Scientist: The target is sulfurtransferase complex subunit TusC from Colwelliaceae: MSHAKKRYLIINTSASFDQLHARESLDAALILASYDLPVSLCFIGDGVYQTQAAQNPELIHAKDFIASFKAVHFYDIEDIYVSEPCLAERSLSDNFAFADVSVISQQKISQLIAAADVVLTF

The starting nanobody, numbered sequentially rather than by an antibody scheme, is: QVQLVESGGGLVQAGGSLRLSCAASRRTLDTYHMAWFRQAPGKEREFVAKIRWSSGRTTYGDSVKGRFTISRDKGKNTVYLQMDSLKPEDTAVYYCAAGELGPSFMVPSLVDYWGQGTQVTVSS

Co-folded model of the target and the binder:
């Protein structure tokens, strides 16, 4: 049996104004990180709106984004991915509120999913 | 496509220092993590160090923490590995690597581009 820690991939699919899903996703990420487990965040579909710094106010709850970004930074979560095609479909730029966000292709997202030990979708 | 060319390898006495360079092709590296791996004879490739090109954030393998420093020069499109306090067990072929996935997924099978490698030999 492997002694390596399991790698968790958290996939966010809902826009930030759906606060319940965003809260559940953040709670899961922070709990895993607090146990020193490798956790990665991936934003696809409408979830890409959660990553935007200065977006349409109707689609983004700025306070919720600020709180989420501070918590992610505090726990040093570095593996943050955003779908390039999902940004393009929504005419969104790479102006992110997170530090160190990686914009990746659909193929790279598939590689992430295949390589992760546990995938949690919100 | 990214092409990676390493240089700076050689023979050095234990306790000495060596600096490796990895020049990247003209492609922009903004979405990449650049890394060094090494492979000793009869062993698997081992992660050494990584730097996120855009931010400069670094991660190190446990066996090299405190002795090795990875850095980059955006103007020259080049990544460096400063190796201090070298030990005979640091003897290996050192490979420059590039990939879009972060530190949890910086493993050989998920690297997008490899250099050809440069030999480092540390004599006792």
């Amino acid at each position: 049996m492997s002694h390596a820690k399991k790698r968790y991939l958290i996939i966010n699919t809902s826009a930030s104004f759906d606060q319940l899903h965003a809260r559940e996703s953040l709670d899961a990420a922070l709990i895993l990180a607090s146990y020193d487990l490798p956790v990665s965040l991936c934003f696809i579909g409408d979830g890409v709106y959660q990553t935007q710094a200065a977006q349409n106010p109707e689609l983004i709850h700025a306070k919720d984004f600020i709180a989420s970004f501070k918590a992610v930074h505090f726990y040093d979560i570095e593996d943050i991915y955003v779908s390039e095609p999902c940004l393009a479909e929504r005419s969104l730029s790479d102006n992110f509120a997170f530090a160190d966000v990686s914009v990746i292709s659909q193929q790279k997202i598939s590689q992430l999913i295949a390589a992760a030990d546990v995938v949690l979708t919100f | 496509q990214v092409q990676l060319v390493e240089s700076g390898g050689g023979l050095v006495q234990a306790g000495g220092s060596l600096r490796l360079s990895c020049a990247a092709s003209r492609r922009t590296l903004d979405t990449y993590h650049m890394a060094w791996f090494r492979q000793a004879p009869g062993k698997e490739r081992e992660f050494v160090a990584k730097i996120r090109w855009s931010s400069g954030r670094t991660t190190y393998g446990d066996s090299v923490k405190g002795r090795f420093t990875i850095s980059r020069d955006k103007g020259k499109n080049t990544v460096y590995l400063q190796m201090d306090s070298l030990k005979p067990e640091d003897t290996a072929v050192y490979y420059c690597a590039a990939g879009e996935l972060g530190p949890s997924f910086m493993v050989p099978s998920l690297v997008d581009y490899w250099g050809q490698g440069t030999q480092v030999t540390v004599s006792s």

Colleague: All structures and binding effects here are computed, and none has been tested experimentally.

Scientist: Is the L101M mutant likely to gain or lose affinity?

Colleague: Likely to lose it. In CDR3, Leu101 rests against the target's Tyr81 and Lys108. Methionine keeps Lys108 and reaches Leu112 but leaves Tyr81, and neighboring Gly102 loses its backbone hydrogen bond to the target's Asp79. Branched leucine may seat the loop better.

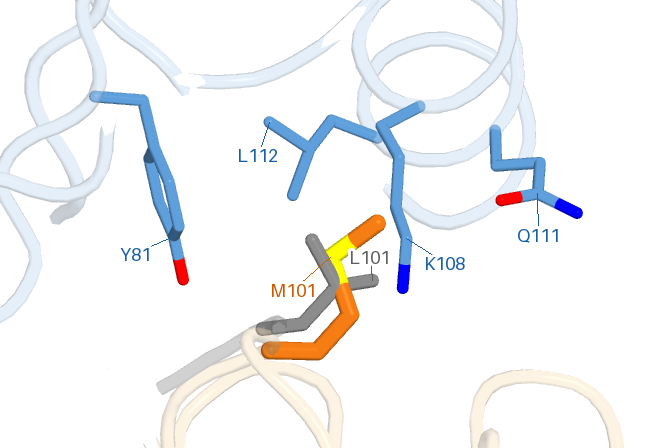
L101M beside target Tyr81, Lys108 and Leu112, with the old side chain gray, the new orange and target residues blue. Only one of the repeated predictions is pictured each time, with dashes for its possible hydrogen bonds; only those that persist from model to model count as bonds in the text.

Scientist: Should I expect R57H+E100R+G102N+F105R to leave binding intact or change it?

Colleague: Expect a change, much for the worse. No reliable binding arrangement emerges. The swaps remove CDR2 Arg57's salt bridge to the target's Asp100 and put charge where CDR3 Phe105 meets the target's Leu112, Ala115 and Ala116. Either could hurt, but neither is tested alone.

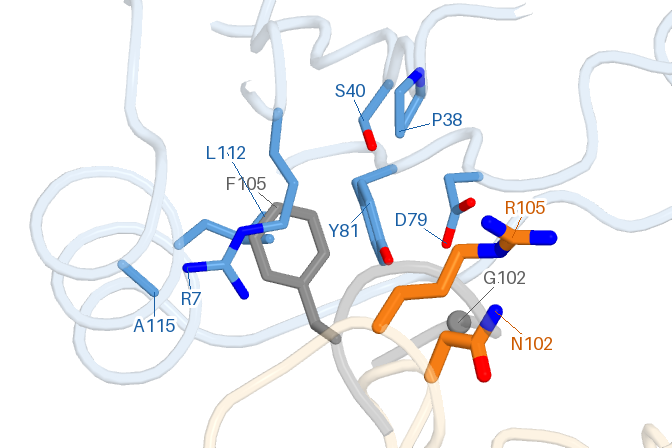
F105R and G102N overlaid on the parent's pose, near target Arg7, Asp79 and Tyr81.

Scientist: Can you tell me whether R52Y damages the interface?

Colleague: Yes, binding likely suffers. Arg52 in CDR2 forms a salt bridge with the target's Asp100 and hydrogen bonds to its backbone and to Ser102. Tyrosine touches Asp100 and hydrogen-bonds to Asp79, but this acidic patch probably prefers a positive charge.

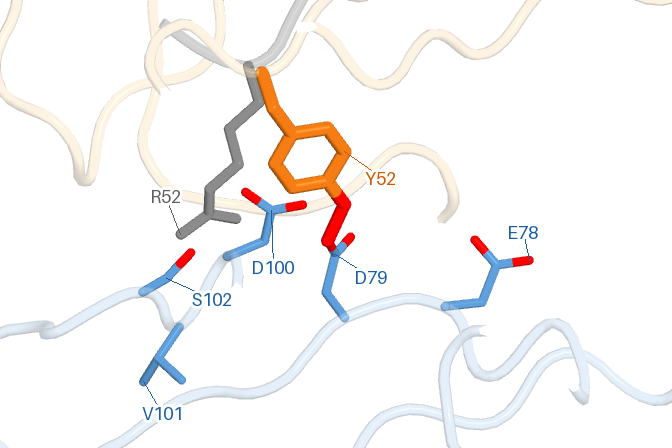
R52Y near target Asp79, Asp100 and Ser102.

Scientist: True or false: F105L binds less tightly than the parent sequence.

Colleague: True, in the predictions. Phe105 lies against the target's Arg7, Leu112, Ala115 and Ala116, whereas leucine finds no lasting contact. The binder shifts and loses the salt bridges from its Lys50 and Arg52. Hydrophobicity alone seems insufficient here.

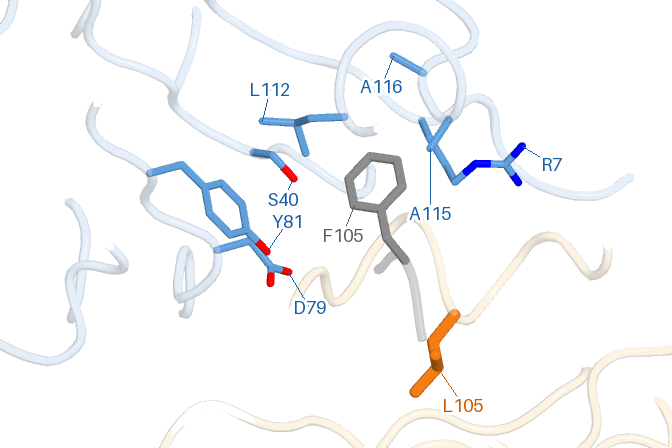
F105L near target Arg7, Leu112, Ala115 and Ala116.

Scientist: Does V107P tend to improve or spoil binding?

Colleague: It is predicted to improve it, so this becomes the parent sequence. Val107 in CDR3 has no consistent partner, while proline settles against the target's Arg7. The binder's Leu101 adds contacts with target Ile104 and Gln111, and Lys50 trades target Glu78 for Asp79. Proline may stiffen the loop in a useful shape.

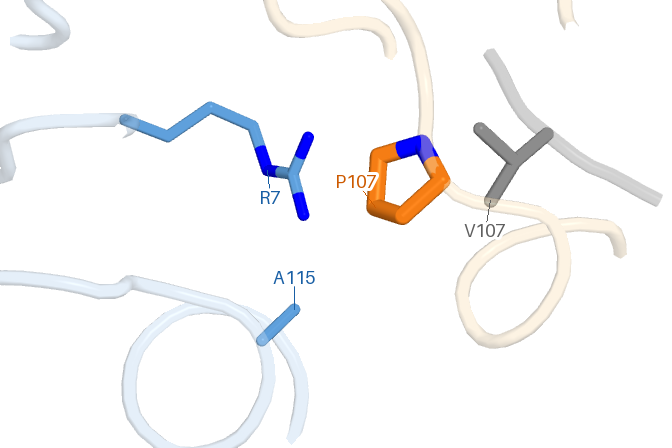
V107P near target Arg7 and Ala115.

Scientist: What happens when the binder carries D112Y?

Colleague: Binding probably deteriorates sharply. Asp112 in CDR3 pairs with the target's Lys108. Neutral, bulky tyrosine cannot form that salt bridge, and the complex can no longer be modeled with confidence.

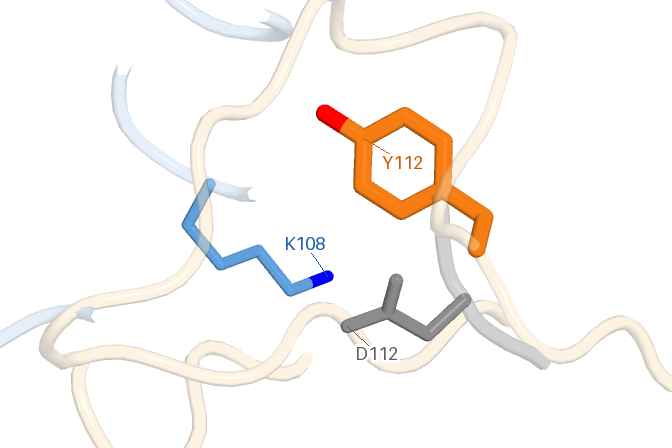
D112Y overlaid on the parent's pose, beside target Lys108.

Scientist: Would R52K+S54Y+S55F+L110H gain or lose affinity?

Colleague: Likely lose a great deal. In CDR2, Lys52 bridges to the target's Asp79 and Asp100 but lacks arginine's hydrogen bonds. The aromatic rings reach target Ala99 and Asp100, where the serines only grazed Asp100. In CDR3, His110 loosens leucine's hold on target Gln111 and Ala115. The binder shifts, so the new contacts may come at the expense of the overall fit.

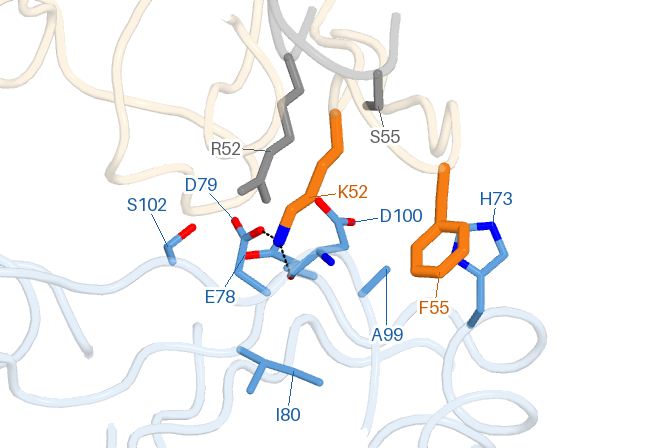
R52K and S55F near target His73, Asp79, Ala99 and Asp100.

Scientist: Should I expect K50L+S55V+S104L+L110E to change binding?

Colleague: Yes, the prediction is far worse, with no dependable placement of the binder. Leucine at 50 in CDR2 cannot pair with the target's Asp79, and glutamate at 110 puts charge where leucine met target Gln111 and Ala115. The individual costs are unknown.

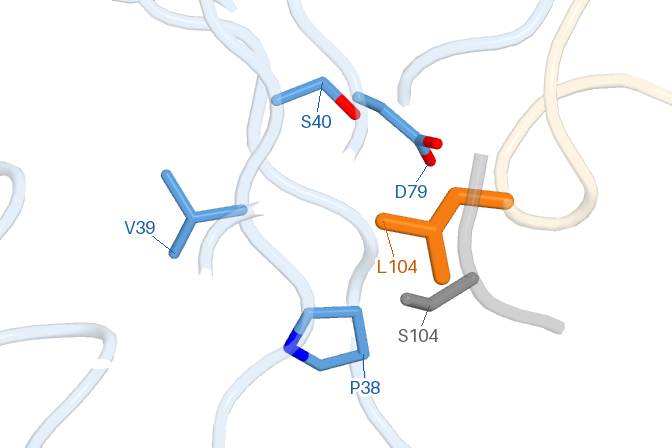
S104L near target Pro38, Ser40 and Asp79.

Scientist: Does R52W+L101P+P103I+L110R damage the interface?

Colleague: Yes, binding likely suffers badly, and no convincing complex forms. The binder gives up Arg52's hydrogen bonding and both leucines that lie along the target's helix, at Lys108 through Ala115. Moving a proline within CDR3 may also distort the loop.

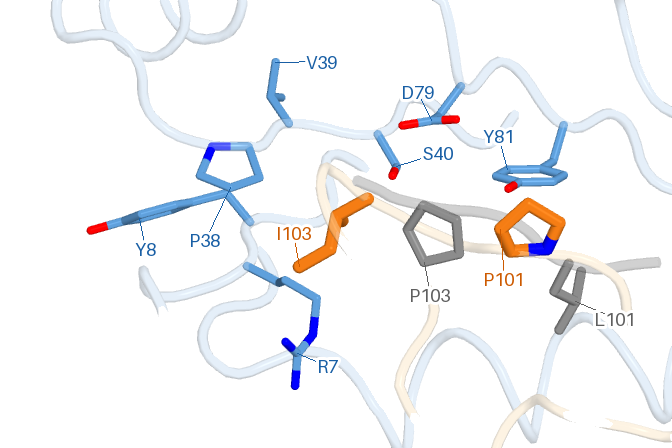
L101P and P103I overlaid on the parent's pose, near target Arg7, Asp79 and Tyr81.

Scientist: True or false: K50H+R57H+G102F+P103R binds less tightly than the parent sequence.

Colleague: True, by a wide predicted margin, and its position is uncertain. Mostly neutral histidines replace CDR2 charges that paired with the target's Glu78, Asp79 and Asp100. Phenylalanine may also crowd the spot where Gly102's backbone bonds to target Tyr81.

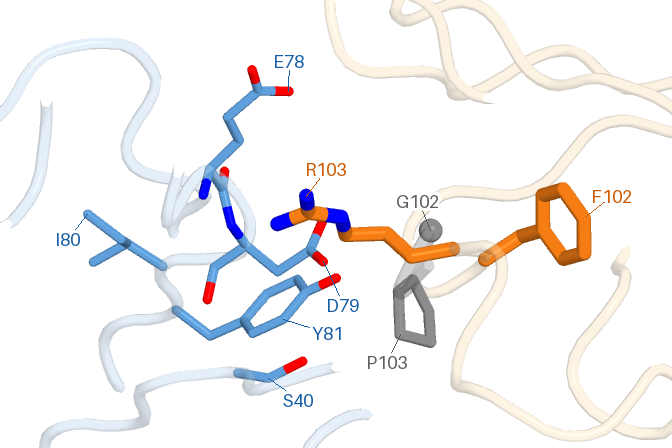
P103R and G102F overlaid on the parent's pose, near target Glu78, Asp79 and Tyr81.

Scientist: Does D112N tend to improve or spoil binding?

Colleague: It is expected to spoil it severely, leaving no trustworthy model of the complex. Asparagine is about aspartate's size but uncharged. Together with the tyrosine result, that suggests the charge facing the target's Lys108 is what matters.

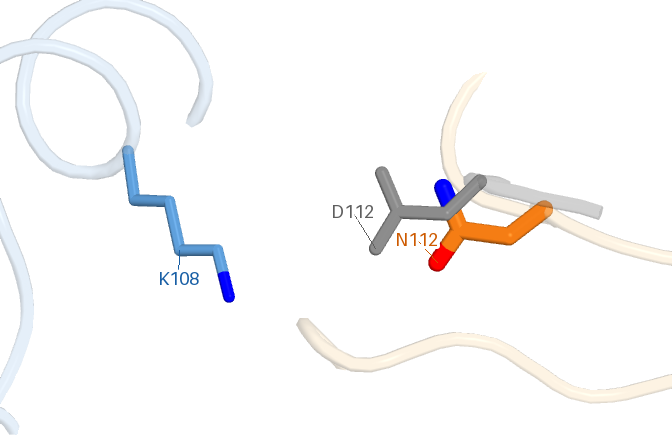
D112N beside target Lys108.

Scientist: What happens with R57Y+L101S+G102I+D112W?

Colleague: Binding probably falls steeply, with no credible docking. Tryptophan again removes the charge opposite the target's Lys108, which could be enough. Serine is also small and polar for Leu101's place among target Tyr81, Ile104 and Leu112.

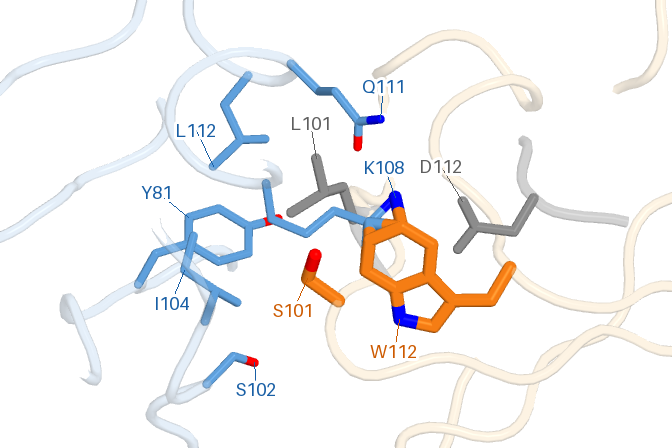
L101S and D112W near target Tyr81, Ile104, Lys108 and Leu112.

Scientist: Is K50R likely to gain or lose affinity?

Colleague: Likely to lose it. Arginine keeps the charge but pairs with the target's Glu78 instead of Asp79, and the binder's Phe105 loses a backbone hydrogen bond to target Arg7. The larger group may nudge CDR3, though the contacts don't settle the cause.

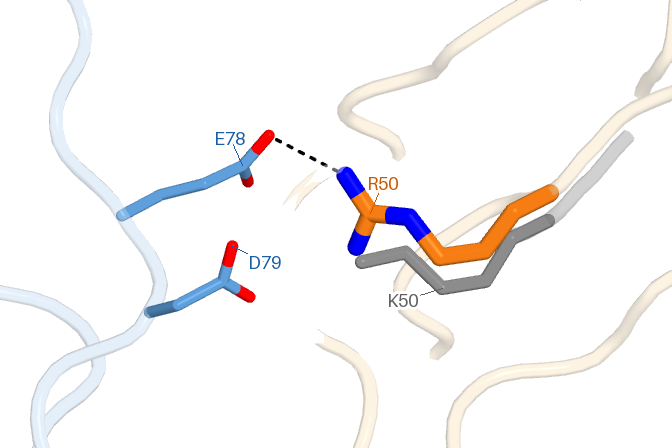
K50R near target Glu78 and Asp79.

Scientist: Should I expect R52S+S104R+F105H+L110Y to leave binding intact?

Colleague: No, expect it to be much weaker. Ser52 loses arginine's grip on the target's Asp100 and Ser102, and His105 only brushes target Arg7. Arg104 gains a salt bridge to target Asp36, and Tyr110 meets target Leu112 and Ala115, but these apparently cannot compensate.

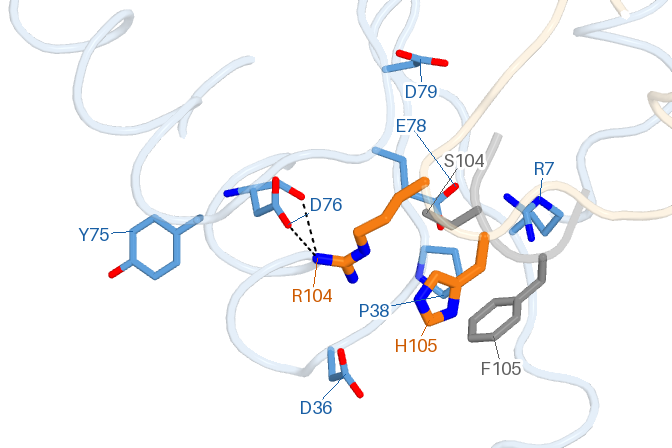
S104R and F105H near target Arg7, Asp36 and Asp76.

Scientist: Does R52Y+F105Y+S109L+D112E damage the interface?

Colleague: Yes, likely heavily, and the binder finds no clear seat. R52Y was already unfavorable in the starting design. Glutamate keeps the charge facing the target's Lys108 with a longer reach, but this combination cannot show whether that is tolerated.

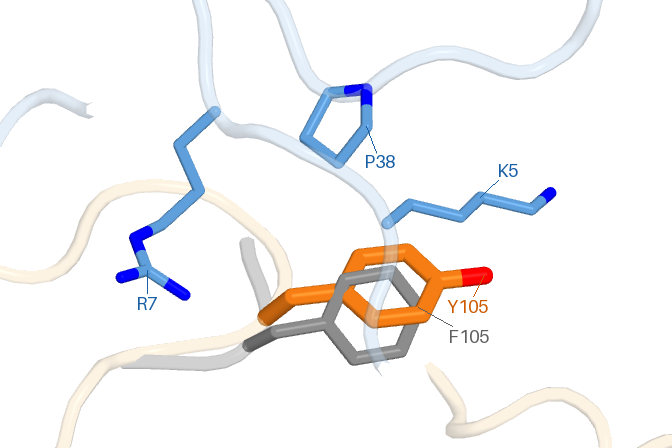
F105Y near target Lys5, Arg7 and Pro38.

Scientist: True or false: S54Y+E100Q+G102K+L110W binds less tightly than the parent sequence.

Colleague: True, far less by prediction, with no well-defined complex. In CDR3, Glu100 loses its charge beside the target's Lys108, while bulkier residues replace Gly102 at target Tyr81 and Leu110 at target Gln111 and Ala115. Crowding and weaker attraction are both plausible.

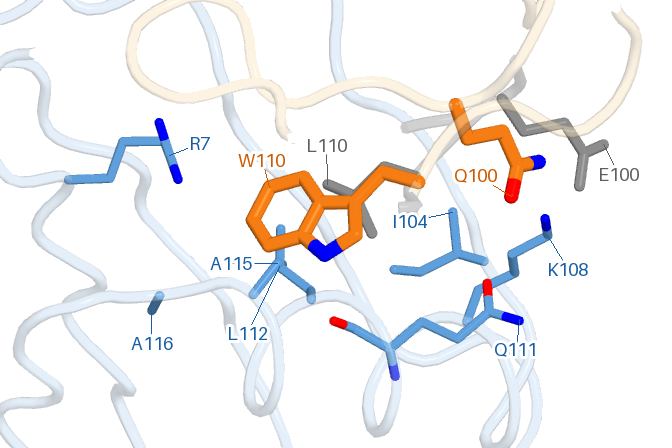
L110W and E100Q overlaid on the parent's pose, near target Lys108, Gln111 and Ala115.

Scientist: Does S55T+R57F+S104V+F105P tend to improve or spoil binding?

Colleague: The predictions say improve, and all four swaps are kept. In CDR2, Thr55 sits against the target's Asp100, which serine only skimmed. Phe57 gives up arginine's salt bridges but lies along target Asp76 and Glu78, while the binder's Lys50 and Arg52 now both pair with Glu78.

In CDR3, Val104 makes little contact, losing serine's backbone bond to target Asp79. Pro105 keeps the backbone hydrogen bond to target Arg7 and presses against that residue, where phenylalanine had come to rest on Pro38. Another proline may steady the loop, but no single swap can be credited.

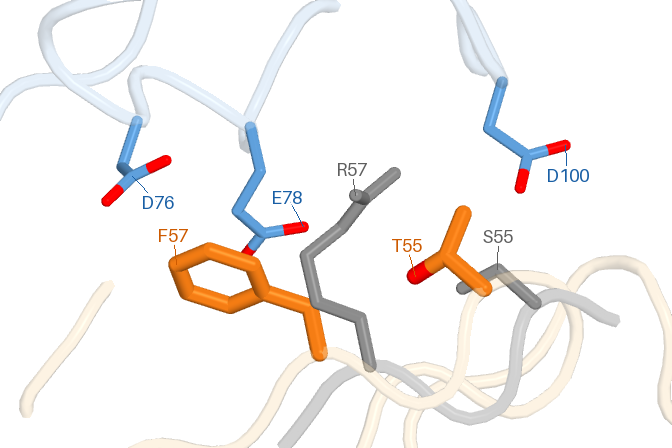
R57F and S55T near target Asp76, Glu78 and Asp100.

Scientist: Which design is best overall?

Colleague: The one carrying S55T+R57F+S104V+F105P+V107P. It is predicted to bind far better than the start, with moderate confidence in its interface: QVQLVESGGGLVQAGGSLRLSCAASRRTLDTYHMAWFRQAPGKEREFVAKIRWSTGFTTYGDSVKGRFTISRDKGKNTVYLQMDSLKPEDTAVYYCAAGELGPVPMPPSLVDYWGQGTQVTVSS

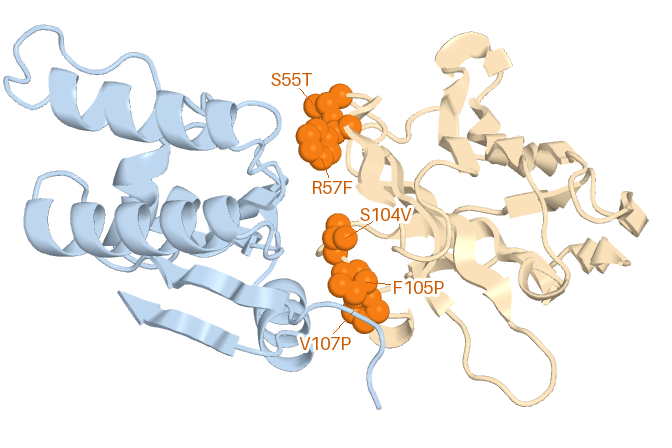
The final complex, with the target pale blue, the binder pale orange and side chains that differ from the start as orange spheres.

Scientist: What does this target want from a binder?

Colleague: The predictions favor complementary charges around a snugly packed CDR3. The binder's Lys50 and Arg52 serve the target's acidic patch at Glu78, Asp79 and Asp100, and its Asp112 answers target Lys108. Binder Leu101 fits among target Tyr81, Ile104, Lys108 and Leu112, Leu110 covers target Gln111 and Ala115, and Gly102 offers a backbone bond to target Tyr81. Binder prolines at 103, 105 and 107 gather around target Arg7, with 107 the only one shown to help alone. Thr55 and Phe57 are supported only as part of a group.

Above all, the predictions argue against removing the binder's negative charge at 112. They also disfavor tyrosine at 52 and even the conservative-looking K50R, L101M and F105L. Every mutant replacing Gly102 or Leu110 fares much worse, though always alongside other swaps.